The antibody Fv studied here covers a patch of a DUF2922 domain-containing protein from Heyndrickxia made up of one face of a helix, a short strand and neighbouring loops.

The target sequence, which may be just one domain of the protein: MKTLELQFVSEDGKTVRVAVDSPAEPVDTAKLKNAMAQILGSGVLVSPAGMPLTTMKAARLIEQNITDYTLQ

The starting heavy chain (HC) and light chain (LC): VH: QVQLVESGAEVKKPGSSVKVSCKASGGTSSSPFFSWVRQAPGRGLEWMGRFNLTSGSTNYAQNFPGRVTITADKSTSTVYMELRSLTSDDTAVYYCARFNPDYITWVWGQGTMVTVSS VL: AIRMTQSPSTLSASVGDRVTITCRASQTISTFLAWYQQKPGKAPKLLIYDASKLESGVPSRFSGSGSGTEFTLTISSLQPDDFATYYCQQQPTLSYLTFGQGTRLEIK

Predicted complex (target, then binder):
């Protein structure tokens, strides 16, 4: 399953990650920039330390593949 | 659609303070991020500070050490910038700006001329 | 802090010329860059946002390009009304605003 990770920076300089599971594909970068700008511009999202977000840093699509090995 | 209206021009003496207001109106989606920027005659744009209307947090430019205070009245959507200990070097047009996430840019007020002369 | 460097500081050109102004950011800002035009006695007017998108009402002779750290503003055929100072501005952070130092465009 794929996860779209939005990366912001909070006022104290820490990276804050917001995950969106099963994002629509292909990822539309114009809509992505707009969504990140709306999140940032709302001023309501804070870091775990309570610091407001101030910067759009990056976004990436993460795909995880897991292969389990039985140790019997 | 977001409009910013600043207070009128002011003439001040050296050593005094000035307080400029910026009233926001219009628009249905509003960012809480405001900034103040000034421009001396014939000079470039100089950022002074940023204010978050929701949290009250501030970040001030280092070239105004201890001289700038940004406050607000949430009920009127008005942001204020006070600059203390004025000198003739503070003669400038003072602009407020508000972030517009729809265009990923800032909306500007009309500017307030502050003249500092003896 | 992100620094913005514009070149040239002053540019002289004739009506009809193609002119290019450049802006360099000290670190990547993706496409989060605006261009402003400012005439004497007026507030800065937004021309270009998101590096290349024209603001409503801006003549099509203005165009912007670039990403990362290097950006350009181009006027394809200079008009007398284009005499102004042009500023670039980074926009990925709301903690502070950083402007280029400006480019004064003089029309011969």
């Amino acid at each position: 399953m794929k996860t779209l990770e939005l990366q912001f920076v909070s006022e104290d300089g820490k990276t804050v990650r917001v995950a969106v599971d099963s994002p629509a594909e292909p990822v539309d970068t114009a809509k992505l920039k707009n969504a990140m700008a709306q999140i940032l511009g709302s001023g309501v999202l804070v870091s775990p330390a309570g610091m407001p977000l101030t910067t759009m840093k990056a976004a990436r699509l993460i795909e995880q593949n897991i292969t389990d090995y039985t140790l019997q | 659609q977001v409009q910013l209206v600043e207070s009128g021009a002011e003439v001040k003496k050296p050593g005094s303070s000035v307080k400029v207001s910026c009233k926001a109106s219009g628009g249905t989606s509003s960012s809480p991020f405001f900034s103040w920027v000034r421009q001396a005659p014939g000079r470039g744009l100089e950022w002074m500070g940023r204010f978050n209307l929701t949290s009250g947090s501030t970040n001030y430019a280092q070239n105004f050490p201890g001289r700038v205070t940004i406050t607000a009245d949430k009920s009127t959507s008005t942001v204020y910038m006070e600059l203390r200990s004025l000198t003739s070097d503070d003669t400038a047009v003072y602009y407020c700006a508000r972030f517009n996430p729809d265009y990923i840019t800032w909306v500007w007020g009309q500017g307030t001329m502050v003249t500092v002369s003896s | 802090a992100i620094r913005m460097t514009q070149s040239p500081s002053t540019l002289s050109a004739s009506v009809g010329d193609r002119v290019t102004i450049t802006c360099r950011a000290s670190q990547t800002i993706s496409t989060f860059l605006a261009w402003y035009q400012q005439k004497p006695g007026k507030a800065p007017k937004l021309l270009i946002y998101d590096a290349s998108k024209l603001e409503s009402g801006v003549p099509s002779r203005f165009s912007g390009s670039g990403s990362g750290t290097e950006f350009t503003l181009t006027i394809s055929s200079l008009q007398p009304d284009d005499f102004a100072t042009y500023y670039c501005q980074q926009q990925p952070t709301l903690s502070y605003l950083t402007f280029g130092q400006g480019t004064r465009l003089e029309i011969k």

Numbering runs sequentially along each chain. Antibody residues carry HC or LC, and residues without a chain label are the target's. The helix presents Lys33, Ala37, Gln38, Leu40 and Gly41, the strand runs from Thr54 to Met56, and Glu11 sits in a loop. All structures, and all verdicts on whether binding rises, falls or holds, are computed rather than measured. Each mutant is compared with the reference, the best design so far, which is initially the starting Fv.

Q: What does LC Thr31Gln do in CDR-L1?

A: It is predicted to weaken binding. The threonine hydrogen-bonds to Lys33 on the helix. Glutamine can form hydrogen bonds too, but its greater length and flexibility may suit this spacing poorly. The mutant has no reliable modelled pose, so that explanation is tentative. The threonine stays.

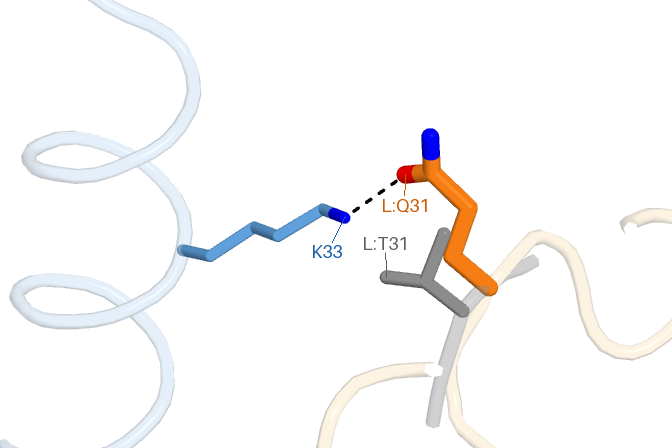
LC Thr31Gln beside target Lys33, with the old side chain in gray, the new one in orange and the target in blue. These views use one predicted model apiece and draw its polar contacts as dashes; some don't hold up in repeat predictions, and the text doesn't count them.

Q: How does LC Ser95Ala fare in CDR-L3?

A: Predicted affinity is essentially unchanged. Serine both hydrogen-bonds to Thr54 and rests against it, whereas alanine keeps only the packing. The hydroxyl therefore seems to contribute little, perhaps because water is an equally good partner. The reference is unchanged.

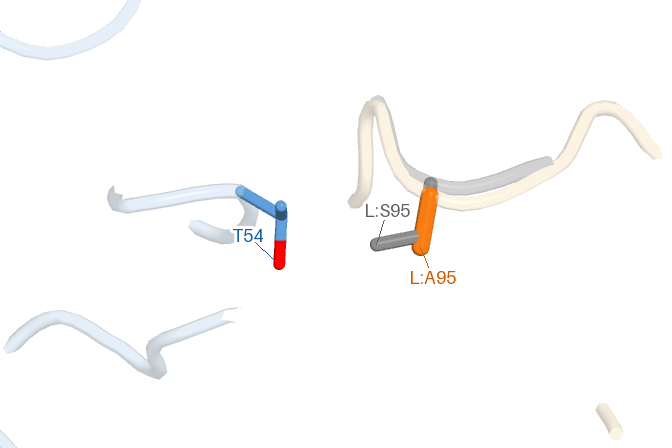
LC Ser95Ala with target Thr54.

Q: What is the effect of HC Asp102Trp in CDR-H3?

A: This mutation is expected to reduce affinity, and it is dropped. Aspartate forms a hydrogen bond with Gln38 on the helix. The tryptophan mutant cannot be placed on the target with confidence, so its contacts are unknown, but the large indole ring may be hard to accommodate here.

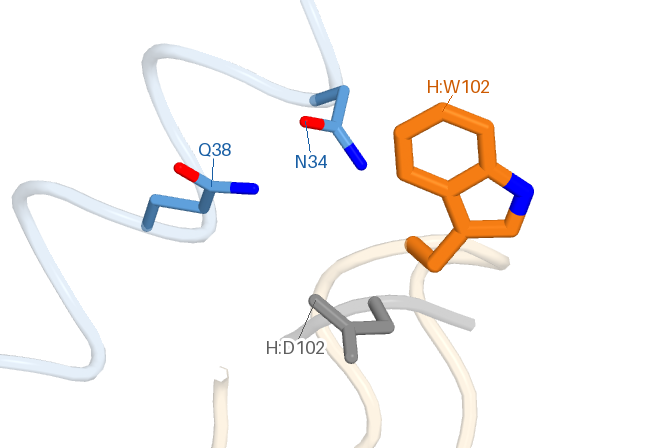
HC Asp102Trp near target Asn34 and Gln38.

Q: What happens with HC Ser57Arg in CDR-H2?

A: The mutant scores level with the reference and is not adopted. Serine's hydrogen bond to Glu11 becomes a salt bridge, and the arginine also packs against Glu11 and Pro52. The cost of immobilizing and partly dehydrating a long charged side chain may cancel these additions, especially as Glu11 already pairs with HC Arg50 in the starting design.

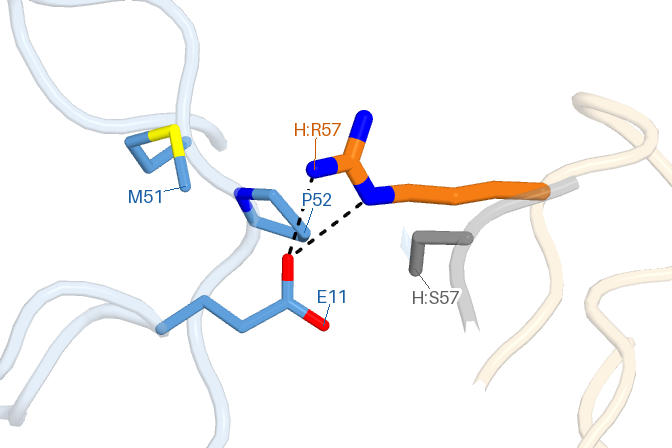
HC Ser57Arg among target Glu11, Met51 and Pro52.

Q: How does LC Pro92His, in CDR-L3, compare?

A: Predicted binding holds about steady. Proline's contribution is a backbone-to-backbone hydrogen bond with Met56. Histidine preserves it, packs against Thr55 and adds a hydrogen bond to the Met56 backbone, while HC Ser31 loses its packing on Gly41. Burying part of a polar ring may cost about as much as the new contacts return. Proline remains for now.

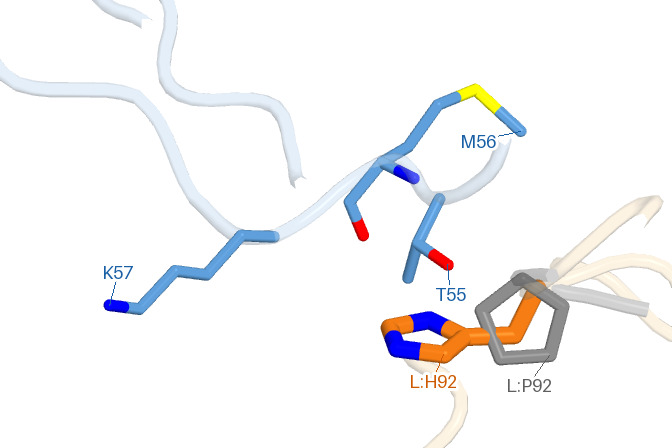
LC Pro92His alongside target Thr55, Met56 and Lys57.

Q: What about HC Ser29Asn in CDR-H1?

A: There is no appreciable change in predicted affinity. The serine merely grazes Gln38, and the asparagine makes no lasting contact with the target. Exchanging small polar residues at the rim of the interface seems to matter little, and the reference stands.

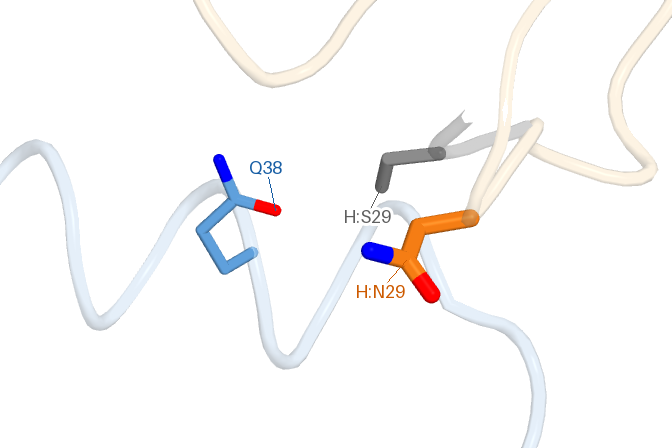
HC Ser29Asn and target Gln38.

Q: What follows from LC Leu94Phe in CDR-L3?

A: The mutant is predicted to bind more weakly, so leucine is kept. LC Leu94 does two jobs: its side chain packs against Leu40 of the helix, and its backbone hydrogen-bonds to the backbone of Thr54. A broad, rigid ring may not fit where the branched side chain does, although no trustworthy pose emerges to confirm this.

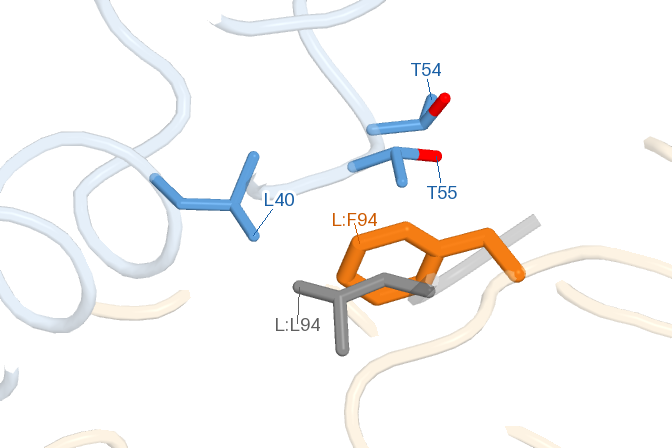
LC Leu94Phe, with the mutant laid onto the earlier design's pose, near target Leu40, Thr54 and Thr55.

Q: What does LC Pro92Leu do?

A: It is predicted to strengthen binding, and this mutant becomes the reference. Leucine retains proline's backbone hydrogen bond with Met56 and adds packing against both Thr55 and Met56. HC Ser31 loses its packing on Gly41, just as with histidine. The likely difference is that leucine offers a wholly nonpolar side chain and reaches the hydrophobic methionine with it.

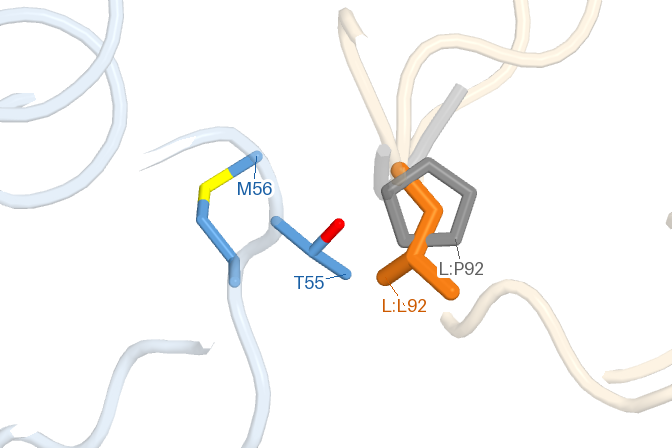
LC Pro92Leu next to target Thr55 and Met56.

Q: How does LC Phe32Gln fare in CDR-L1?

A: Predicted affinity is far lower, and the mutation is discarded. The phenylalanine lies against Lys33 and Met56, spanning helix and strand. An aromatic ring is a good partner for both the hydrocarbon stem of lysine and the side chain of methionine. Losing that surface to a polar amide is the probable cause, though the mutant's pose is too uncertain to inspect.

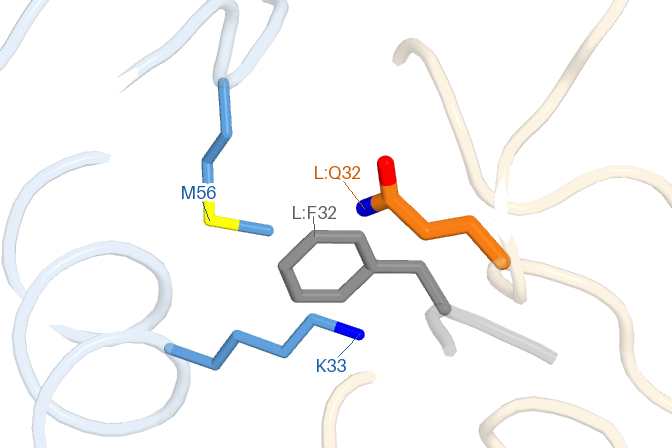
LC Phe32Gln with target Lys33 and Met56.

Q: What is the effect of HC Ser31Asn in CDR-H1?

A: The mutant scores below the reference. Serine hydrogen-bonds to the backbone of Gly41, which is easy to approach because glycine has no side chain. Asparagine packs there without making the bond, and LC Leu92 loses its packing on Met56. The larger residue may shift the whole Fv slightly, so serine is retained.

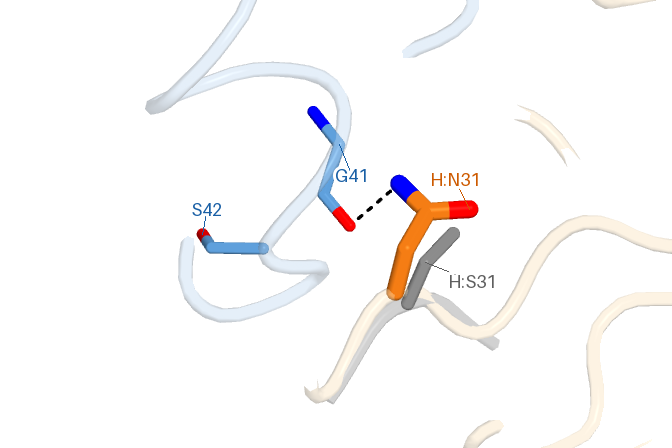
HC Ser31Asn beside target Gly41 and Ser42.

Q: And HC Ser31Gln?

A: It too is expected to reduce affinity and is set aside. Glutamine only brushes Gly41, forfeiting serine's hydrogen bond, and the packing of LC Leu92 on Met56 again disappears. Together, the two amides suggest that being polar is not enough here, and that serine's short reach is what matches the target backbone.

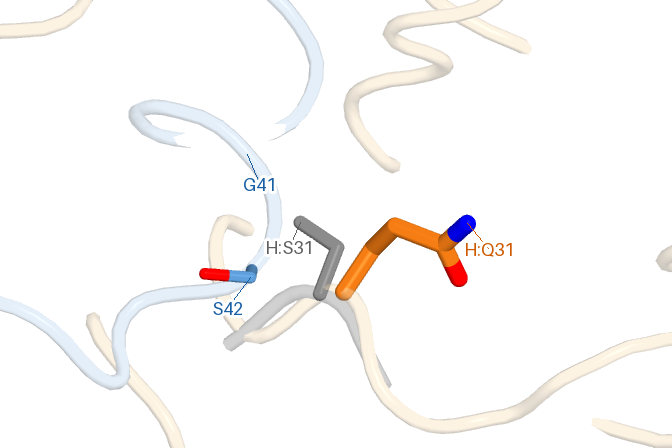
HC Ser31Gln beside target Gly41 and Ser42.

Q: What happens with LC Ser95Asp?

A: This mutant is predicted to bind more tightly and takes over as the reference, carrying LC Leu92 with it. Serine's hydrogen bond to Thr54 gives way to simple packing on that residue. The alanine mutant already suggested that the bond is dispensable, but the contacts do not explain aspartate's advantage, and no salt bridge appears.

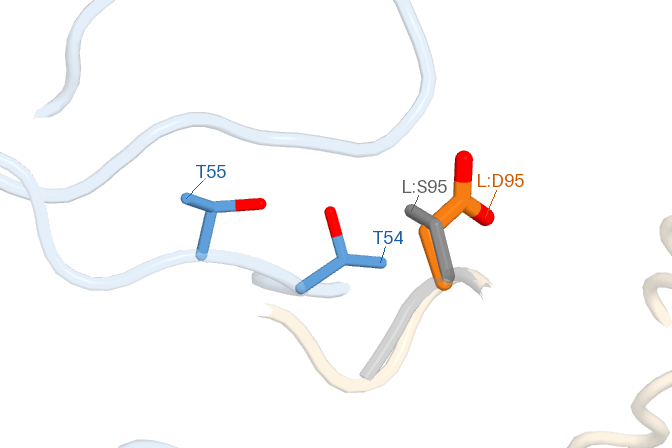
LC Ser95Asp near target Thr54 and Thr55.

Q: How does HC Asp102Gly compare?

A: Predicted affinity stays much the same, and the aspartate is left in place. In the current reference it only skims Asn34 and Gln38, and glycine keeps just a faint contact with Asn34. Since removing the side chain is tolerated, the earlier tryptophan result more likely reflects excess bulk than the loss of aspartate.

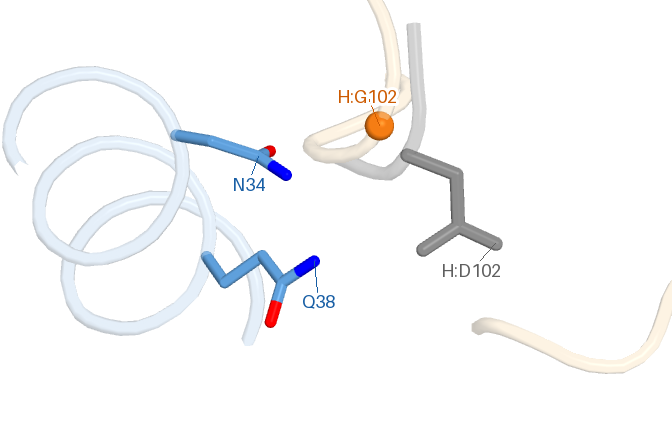
HC Asp102Gly near target Asn34 and Gln38.

Q: What follows from LC Thr93His in CDR-L3?

A: The mutant scores far below the reference and is rejected. Threonine hydrogen-bonds to the backbone of Thr54 and to Thr55, against which it also packs. Histidine keeps the Thr55 contacts but loses the bond to Thr54. Next door, LC Leu92 loses both its packing on Thr55 and its backbone bond with Met56. The larger ring appears to disturb the way the whole loop lies along the strand.

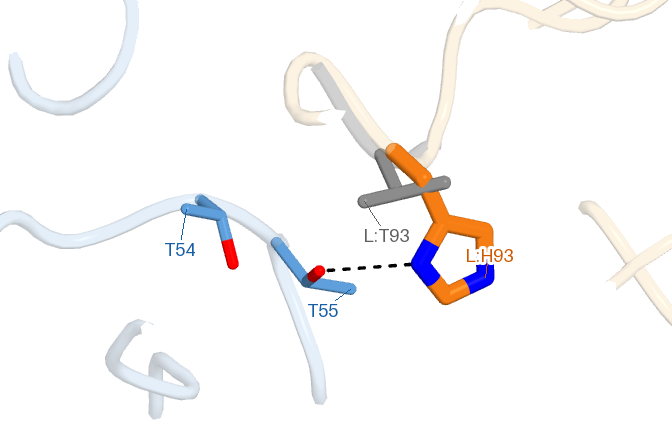
LC Thr93His with target Thr54 and Thr55.

Q: What about HC Ser57Tyr?

A: Predicted affinity is lower, so serine stays. Tyrosine abandons the hydrogen bond to Glu11, instead bonding to the Gly50 backbone and packing against Met51 and Pro52. Meanwhile, LC Asp95 ends up near the like-charged Glu11, and HC Phe33 loses its packing on Thr54. Arginine, also large, kept hold of Glu11 and was tolerated, so the lost partnership and these knock-on changes are likelier causes than size alone.

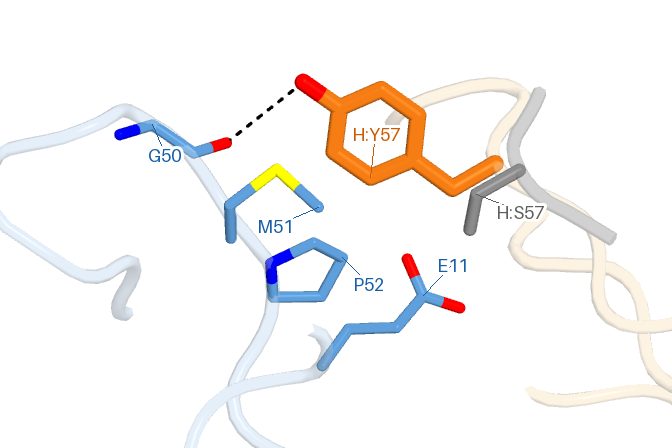
HC Ser57Tyr among target Glu11, Gly50, Met51 and Pro52.

Q: What does HC Phe33Trp do in CDR-H1?

A: It is expected to enhance affinity, and the mutant becomes the reference. In the previous reference, phenylalanine packs against Thr54. Tryptophan keeps that contact, extends to Gly41 and Pro52, and hydrogen-bonds to the backbone of Leu40, while HC Ser55 gains packing on Pro52. The indole probably suits this site because it combines a wider surface with an NH donor that phenylalanine lacks.

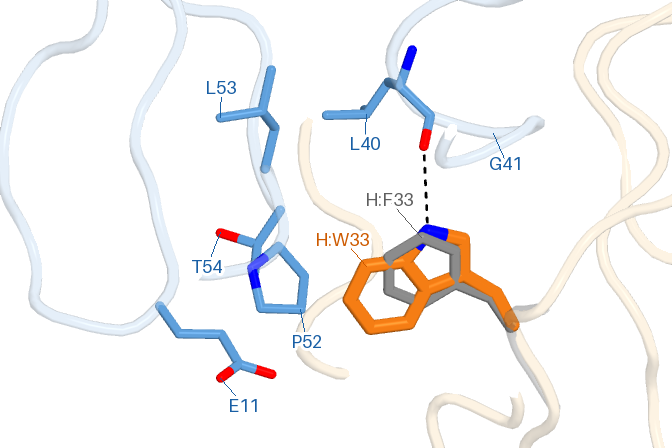
HC Phe33Trp surrounded by target Glu11, Leu40, Gly41, Pro52, Leu53 and Thr54.

Q: Which design is best overall?

A: It is HC Phe33Trp + LC Pro92Leu + LC Ser95Asp, whose predicted affinity is far higher than that of the starting Fv and whose interface is modelled with confidence.

Its sequences are: VH: QVQLVESGAEVKKPGSSVKVSCKASGGTSSSPWFSWVRQAPGRGLEWMGRFNLTSGSTNYAQNFPGRVTITADKSTSTVYMELRSLTSDDTAVYYCARFNPDYITWVWGQGTMVTVSS VL: AIRMTQSPSTLSASVGDRVTITCRASQTISTFLAWYQQKPGKAPKLLIYDASKLESGVPSRFSGSGSGTEFTLTISSLQPDDFATYYCQQQLTLDYLTFGQGTRLEIK

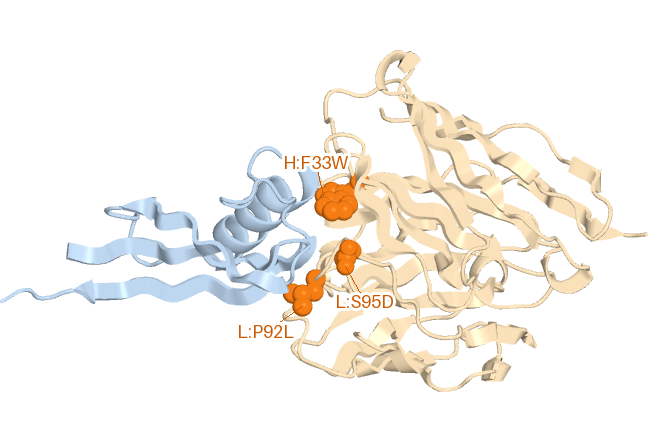
The whole final complex, with the target in pale blue, the binder in pale orange and the side chains that differ from the start as orange spheres.

Q: What does this target want from a binder?

A: The predictions favor a CDR-L3 that lies closely along the strand from Thr54 to Met56. That means a nonpolar leucine at LC 92, a compact hydrogen-bonding threonine at LC 93, and a leucine at LC 94 reaching to Leu40, with the backbone hydrogen bonds intact. Aspartate is preferred at LC 95, for reasons that remain unclear.

They also favor aromatic rings where the helix meets its neighbours: LC Phe32 against Lys33 and Met56, and HC Trp33 against Gly41, Pro52 and Thr54. Short hydroxyl side chains suit LC 31, facing Lys33, and HC 31, facing the Gly41 backbone. HC 57 does best with a partner for Glu11, either serine or arginine. HC Arg50, which pairs with Glu11, and HC Phe99, Pro101 and Ile104, which cover the helix, also belong to the modelled interface but were not varied.

The changes to avoid, according to these predictions, are above all glutamine at LC 32 and histidine at LC 93, followed by amides at either position 31 and bulky rings at LC 94, HC 57 or HC 102. Small substitutions at HC 29 and HC 102 make little difference. Across this surface, added contacts tend to help the predicted affinity only when the chemistry matches and the neighbouring hydrogen bonds survive.